# Recognition of a UspA domain by a minibinder

The target was a UspA domain-containing protein from Actinomycetes, a member of the universal stress protein family.

Target sequence: MTVLTAIAEGREGDHALTAGIAEARLLGTDLVLVNLRLSALDRSGVPEDPRTTVVERSGPGDRDPVDAVLDEIEARPDVDRLVIGLRRRSPVGKALLGSVSQRLLLESPVPVVAVKPPA

The site centred on a β-strand of the target, V112 to V115, with P109 and P111 leading into it and K116 just beyond. Nearby lay the helical residues L105 and L106 and the charged pair D80 and R81. The starting design was a minibinder of 77 residues.

Starting binder sequence: MTLEERILEVREYLEKKAAGLPDDAFISIKVSEHLFDVSFDTKEFLFFGRIDENSPNAFEVLGLFKNAVVDYIESKQ

Co-folded model of the target and the binder:
Amino acid sequence: MTVLTAIAEGREGDHALTAGIAEARLLGTDLVLVNLRLSALDRSGVPEDPRTTVVERSGPGDRDPVDAVLDEIEARPDVDRLVIGLRRRSPVGKALLGSVSQRLLLESPVPVVAVKPPA
Amino acid sequence: MTLEERILEVREYLEKKAAGLPDDAFISIKVSEHLFDVSFDTKEFLFFGRIDENSPNAFEVLGLFKNAVVDYIESKQ
């Protein structure tokens, strides 16, 4: 089984990375990191355990970020969940998702764990 | 066992476990035509799954959902 994590720009991507690593360790799975950032992922934060694969962007003309994530899930039958990060949108507790997060929640063929920012 | 019977079984099981949930955690199962949305919303994360009743992995998604709730309750004890 495999946990797949989408790494957005900014702190929500950092939180997704941390949560994806923790989830894969807890479940004893492999980990796939799909980097959605414009620059290569800093590999010093990538663990040797769990066994981790990093999928980088194919330059500025790469696929839509959502399609990049969904394609990787569909290519890997052993992925059983997607981990993403959420932005803090409202202090009243109702989450207003960005367009990428909303599409992933609704279009993912596997359950999504969306990690909320720390209080 | 049918998907509908499994959904009912999971709902009944989780209702019994719900007493162990913090006040700020919410379980939802919504039915809409051919789709079932399972949602577990906590202060720390949202677990969300959309189940197409014709999907070959529908039972697996229900199992993952049930386990996410149980694991969270146990982590808070």

The binder laid its strand 3 alongside the target strand, pairing through backbone hydrogen bonds. The preceding loop ran past target K116, while binder helix 2 lay over target P111 and D80. Each variant was made from the running best, initially the starting design, and compared with it. All structures and binding effects described here, however plausible, were computed rather than measured.

## The paired strand and its flanks

The first variant combined R50K and L64F. Binder R50, in strand 3, had only grazed target L106, while L64, in helix 2, had rested against target D80 and P111. Set against the running best, the variant's predicted binding was inferior, and it was not kept. K50 formed a hydrogen bond to the backbone of L106, and F64 lay against D80 and R81, having left P111. Losing the nonpolar contact with the proline may have mattered, but this pair could not apportion the cost.

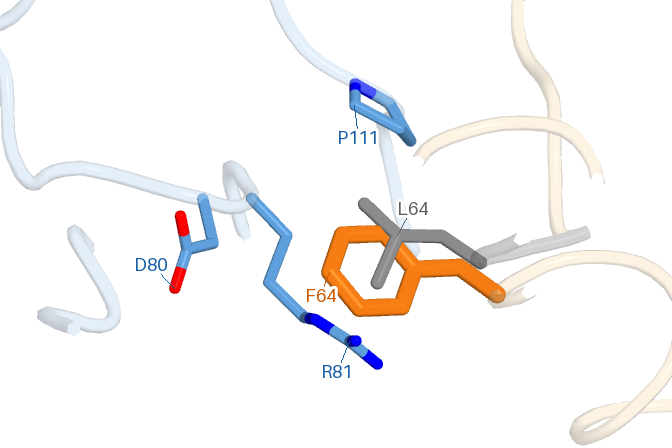
L64F beside target D80, R81 and P111, with the old side chain in gray, the new one in orange and the target's residues in blue. Each close-up shows one of several predicted models, with close polar atoms joined by dashes; the text counts only contacts that most of the models share.

K43E reversed the charge of a binder loop residue that had brushed target K116. Modelled affinity matched that of the running best, which stayed in place. E43 was just as loosely associated with K116. Opposite charges can attract, but this side chain probably engaged the lysine too little for its sign to matter.

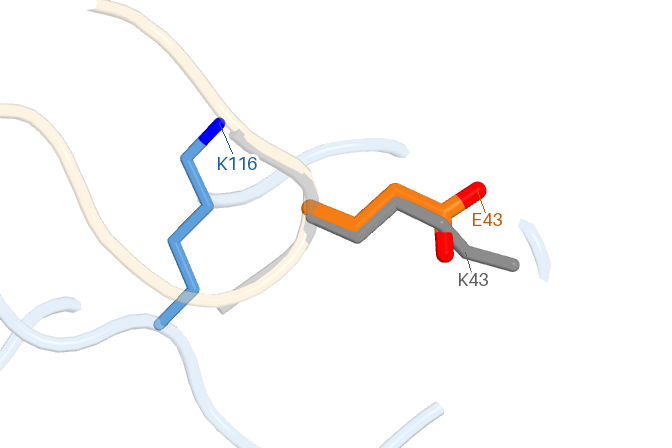
K43E shown with target K116.

Binder L46, in strand 3, had touched target L105 with its side chain and paired with A114 through its backbone. Following L46I, the binder was predicted to bind about as strongly as before, and leucine was retained. I46 preserved the backbone pairing and leaned on K116 instead of L105. An aliphatic residue of the same size apparently served equally well.

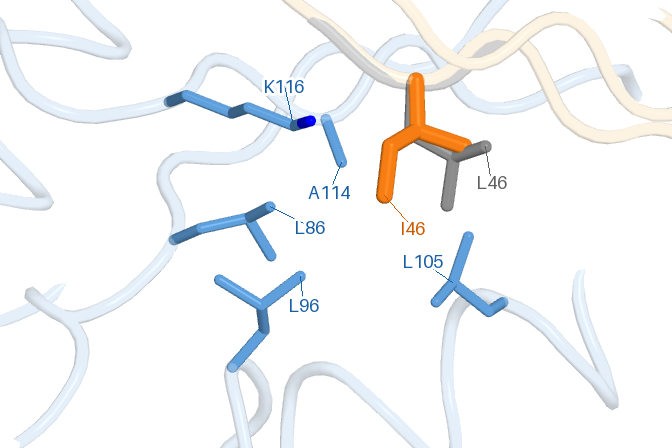
L46I among target L86, L96, L105, A114 and K116.

E44M and F47E were introduced together. Binder E44, in the loop, had shared a backbone hydrogen bond with target K116, and F47, in strand 3, had covered target P111 and V113. Predicted binding was far inferior to that of the running best, and the pair was discarded. The variant could not be placed reliably on the target. Putting a carboxylate against a nonpolar surface was a plausible cause, although E44M could have contributed.

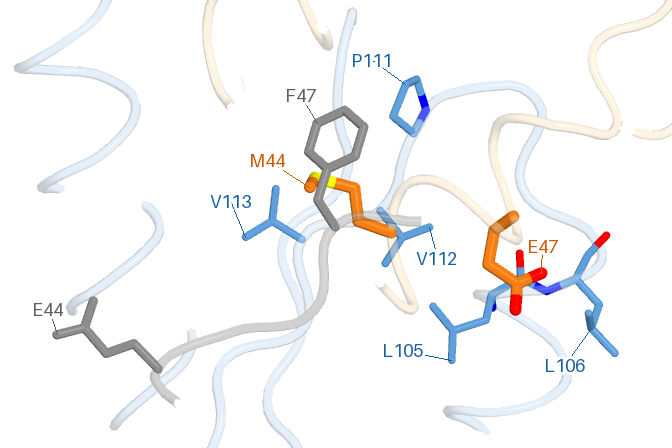
F47E and E44M laid onto the earlier design's pose, near target L105, L106, P111, V112 and V113.

Another variant joined D41Q to F47L, replacing the strand 2 aspartate that formed a salt bridge with target K116 and the ring that covered target P111 and V113. Computed affinity fell sharply relative to the running best, and neither substitution was kept. No dependable binding arrangement emerged. Glutamine lacks the charge for a salt bridge and leucine offers less surface than phenylalanine, so either loss, or both, could have been responsible.

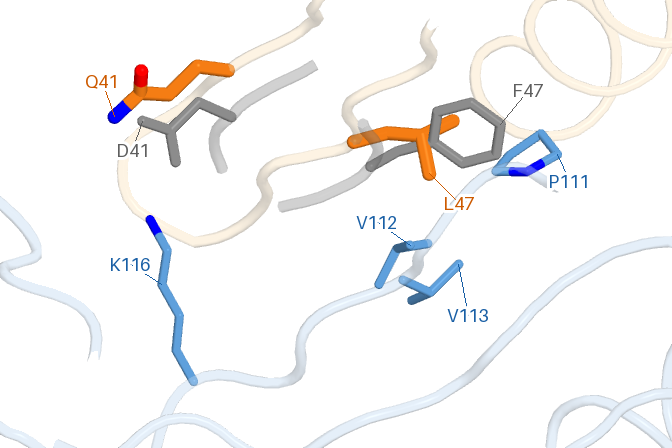
F47L and D41Q superposed on the earlier design's pose, with target P111, V112, V113 and K116.

R50K was then examined alone, at the position that had grazed target L106. Following this substitution, the binder was expected to bind more weakly, so arginine stayed. K50 again hydrogen-bonded to the L106 backbone, and the contacts did not explain the decline. R50K was thus enough to incur a cost, leaving the effect of L64F in the first variant unresolved.

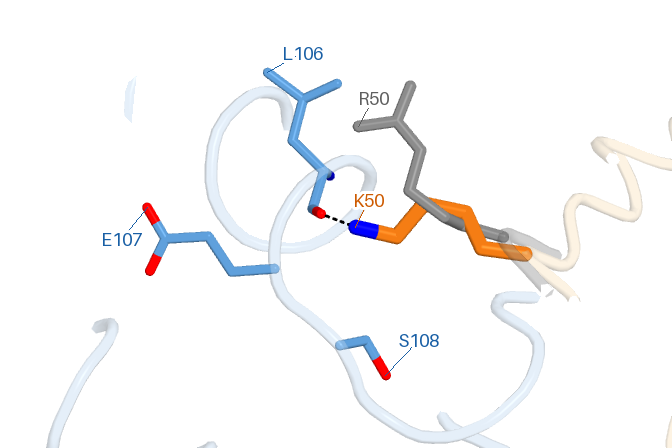
R50K beside target L106, E107 and S108.

L46Y placed an aromatic ring where the binder's leucine had met target L105 and paired with A114. Against the running best, its modelled binding was far inferior, and it was set aside. Y46 retained both interactions, so no missing contact accounted for the result. Since isoleucine had been tolerated, the bulk, rigidity or polar hydroxyl of tyrosine may have fitted poorly.

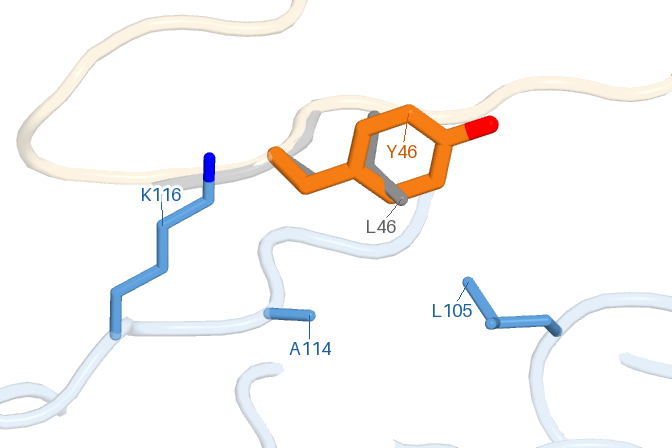
L46Y with target L105, A114 and K116.

L46H and F47H altered neighbours that pointed to opposite faces of binder strand 3, the first toward target L105 and the second toward P111 and V113. Predicted affinity dropped far below that of the running best, and the variant was rejected. Its position on the target was uncertain. Polar imidazole rings probably suited these nonpolar surroundings badly, though their separate effects were unknown.

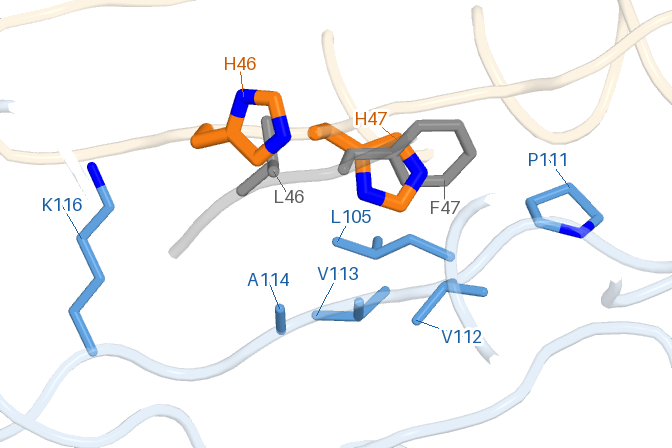
L46H and F47H laid onto the earlier design's pose, alongside target L105, P111, V112, V113, A114 and K116.

## Helix 2 and the faces of strand 3

Binder E60, in helix 2, had sat close to the like-charged target D80. Following E60K, the binder was computed to bind about as strongly as before, and the running best was unchanged. K60 made only glancing contact with D80. Removing the apparent repulsion brought no clear gain, perhaps because water screened the charges at this edge of the interface.

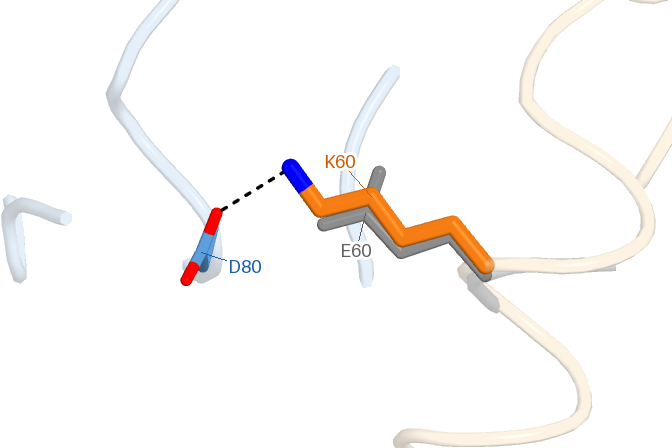
E60K opposite target D80.

F48N replaced the strand 3 residue whose ring lay on target L105 and L106 and whose backbone paired with V112. Its predicted binding was far inferior to that of the running best, and phenylalanine was kept. The variant had no well-defined placement on the target. A small polar amide could hardly cover the leucines, suggesting that the strand pairing needed hydrophobic support here.

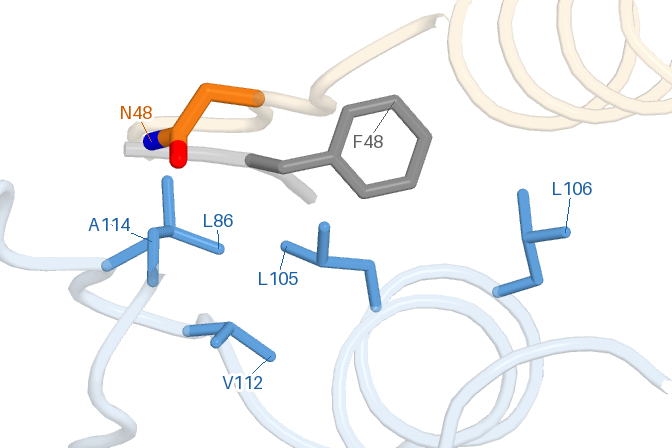
F48N near target L86, L105, L106, V112 and A114.

L46Y was next combined with R50M, changing the binder residues that had contacted target L105 and A114 and skimmed L106, respectively. Modelled affinity decreased greatly relative to the running best, and both were dropped. Y46 still paired with A114 but no longer rested on L105, while M50 remained marginal to L106. Tyrosine alone had already been very costly, so the variant showed only that methionine did not rescue it.

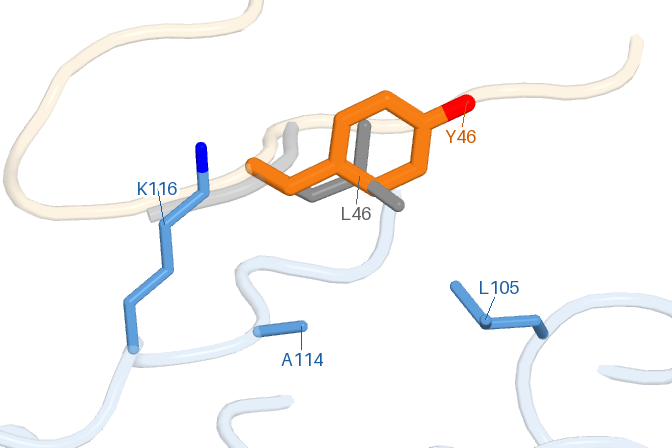
L46Y, from the variant also carrying R50M, with target L105, A114 and K116.

Binder L46, the partner of target L105 and A114, and E60, the neighbour of target D80, were then changed together. Following L46P and E60R, the binder was predicted to bind far more weakly, and the pair went no further. No trustworthy model of the complex resulted. Proline was the likelier cause, since it lacks the amide hydrogen used in strand pairing and a positive charge at position 60 had been tolerated, but neither substitution was tested alone.

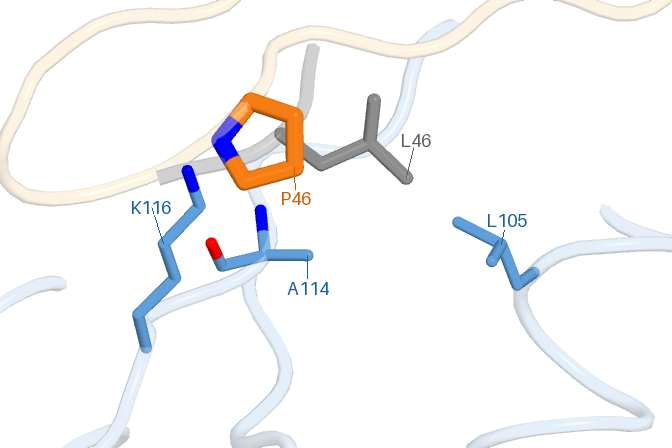
L46P laid onto the earlier design's pose, beside target L105, A114 and K116.

N57I and E60D both lay in binder helix 2, where N57 had hydrogen-bonded to the backbone of target P109 and E60 had approached D80. Computed binding was far inferior to that of the running best, which was retained. The binder shifted on the target, leaving I57 in slight contact with P109 and D60 without a steady partner. The lost hydrogen bond may have helped position the helix, although the shorter acidic side chain could also have played a part.

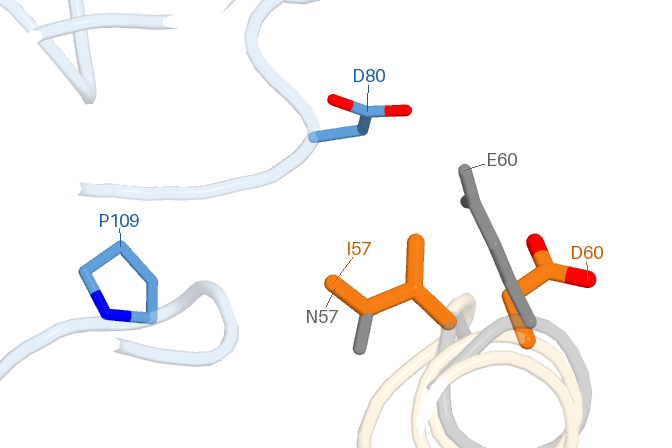
N57I and E60D with target D80 and P109.

L46M put an unbranched side chain at the binder position facing target L105 and A114. Predicted affinity was level with the running best, and leucine remained. M46 kept both interactions, although neighbouring F47 lost its contact with target V113. Together with isoleucine and tyrosine, methionine suggested that this position accepted varied aliphatic shapes more readily than a large, polar-tipped ring.

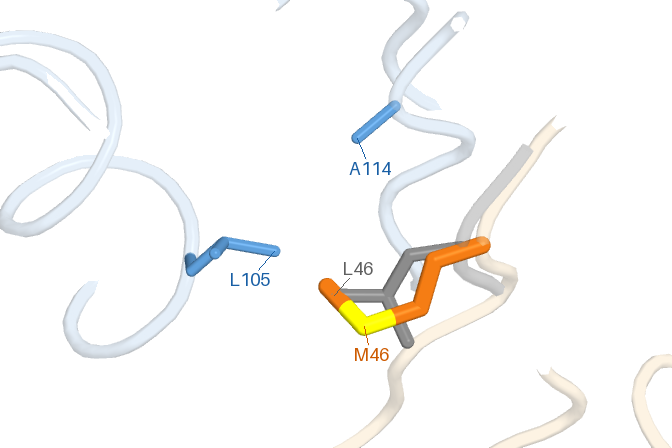
L46M beside target L105 and A114.

Binder R50, with its light touch on target L106, was changed again. Following R50W, the binder was expected to bind far more weakly, and the substitution was not adopted. Like lysine, tryptophan gained a hydrogen bond to the L106 backbone without any benefit overall. Arginine may have offered something that both lacked, in the binder's own fold or in longer-range electrostatics, but the contacts did not reveal it.

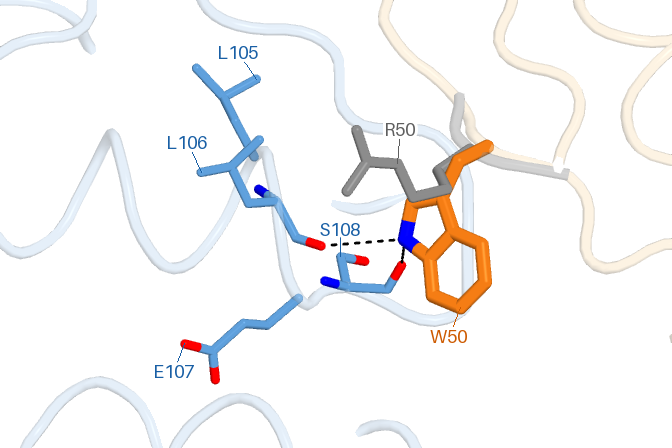
R50W near target L105, L106, E107 and S108.

D71N removed a negative charge farther along binder helix 2, at a residue with no steady target contact. The variant's predicted binding was superior, and it became the running best. N71 had no steady partner either, so direct contacts did not explain the gain. A more favourable overall charge or a subtle adjustment of the helix was possible.

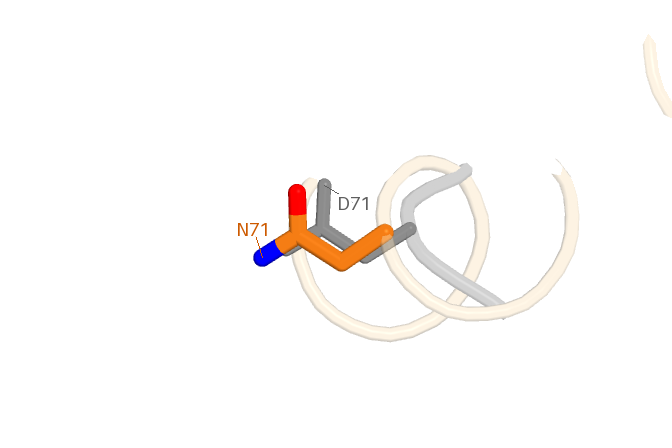
D71N, with no target residue close enough to be drawn.

L64R, made with N71 in place, exchanged the helix 2 leucine that rested on target D80 and P111. Modelled affinity decreased relative to the running best, so leucine was retained. R64 kept those contacts and added a salt bridge and a hydrogen bond to the backbone of D80, while binder E60 no longer sat near that aspartate. The cost of stripping water from a charged group may have outweighed these attractive features.

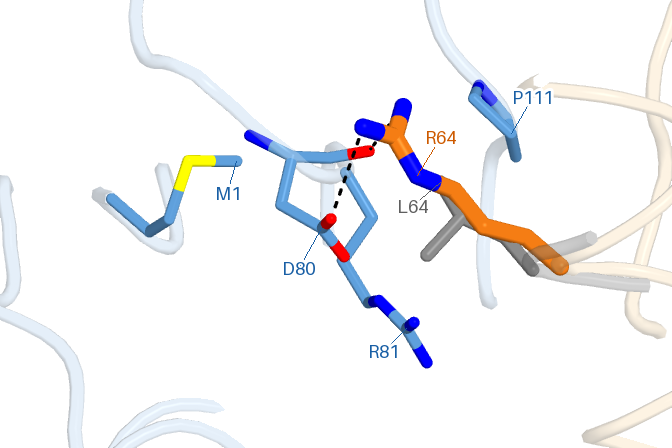
L64R among target M1, D80, R81 and P111.

## The loop and strand 3

K43P and G49T were made together. Binder K43 had brushed target K116 from the loop, and G49, in strand 3, had scarcely reached target P111. Following these substitutions, the binder was predicted to bind more strongly, and both joined D71N in the running best. The backbone of P43 hydrogen-bonded to target R89, and T49 settled against P111.

Elsewhere, binder F45 gained contact with target V115, F65 with P111, and N71 with L27. Binder F47 left P111, N57 lost its bond to P109, and E60 was no longer near D80. Proline may have stiffened the loop, while threonine, which favours β-strands, may have filled space left by glycine. Neither could be credited alone.

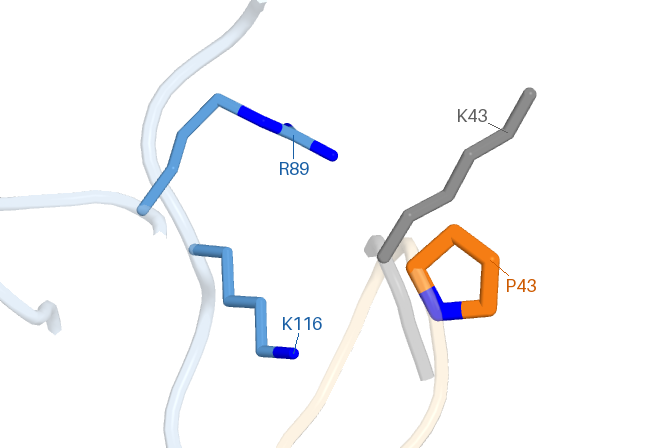
K43P, from the variant also carrying G49T, with target R89 and K116.

F48V shortened the binder side chain that covered target L105 and L106, at the position paired with V112. Against the updated running best, its computed binding was far inferior, and it was discarded. V48 kept the backbone pairing but reached neither leucine. Binder F47 regained target P111, but the contacts of F45 with V115, F65 with P111 and N71 with L27 disappeared. Valine and asparagine together suggested that this position needed size as well as hydrophobicity.

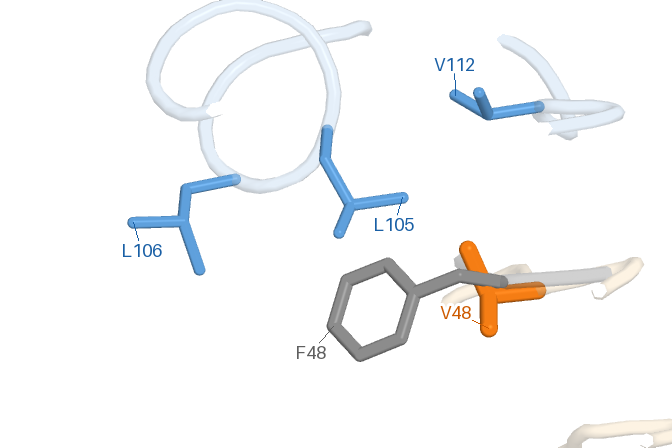
F48V beside target L105, L106 and V112.

## The interface as a whole

The best design overall carried K43P, G49T and D71N. It was predicted to bind far better than the starting design, with a confidently modelled interface in which binder N71 also hydrogen-bonded to target R81.

Final binder sequence: MTLEERILEVREYLEKKAAGLPDDAFISIKVSEHLFDVSFDTPEFLFFTRIDENSPNAFEVLGLFKNAVVNYIESKQ

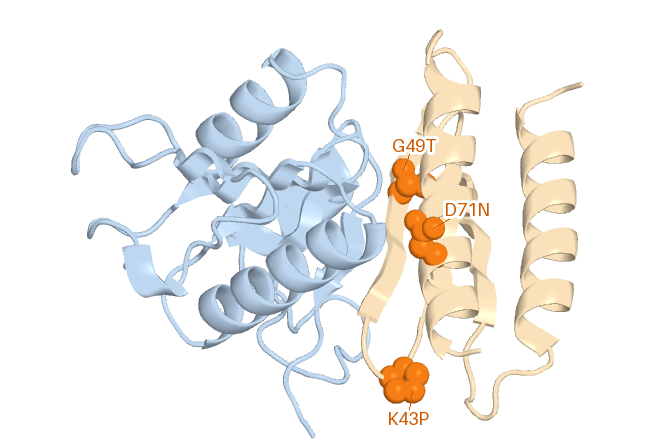
The final complex, with the target in pale blue, the binder in pale orange and the side chains that differ from the start as orange spheres.

The predictions favoured a binder that paired with the target's strand, using the backbones of binder positions 44, 46 and 48 against target K116, A114 and V112. Hydrophobic side chains supported that pairing. Position 48 needed a large nonpolar group, here phenylalanine, over target L105 and L106. Position 46 accepted leucine, isoleucine or methionine. On the other face, binder F45 and F47 covered target V113, with F45 extending to V115, while T49, V61, L64 and F65 surrounded target P111.

At the margins, the favoured design kept binder R50 and the salt bridge from D41 to target K116, with a neutral amide at 71 and the combination of P43 and T49. The individual value of D41 and F47 remained uncertain, because they were changed only in pairs, though every such pair fared far worse. Charge reversal at 43 or 60 made little difference.

The predictions argued against small side chains at 48, tyrosine at 46, lysine or tryptophan at 50, arginine at 64 and, less directly, proline or polar replacements at 46 and 47. Added hydrogen bonds and salt bridges were a poor guide to predicted affinity on this target, and the models favoured a well-paired strand with closely fitting nonpolar side chains on both faces.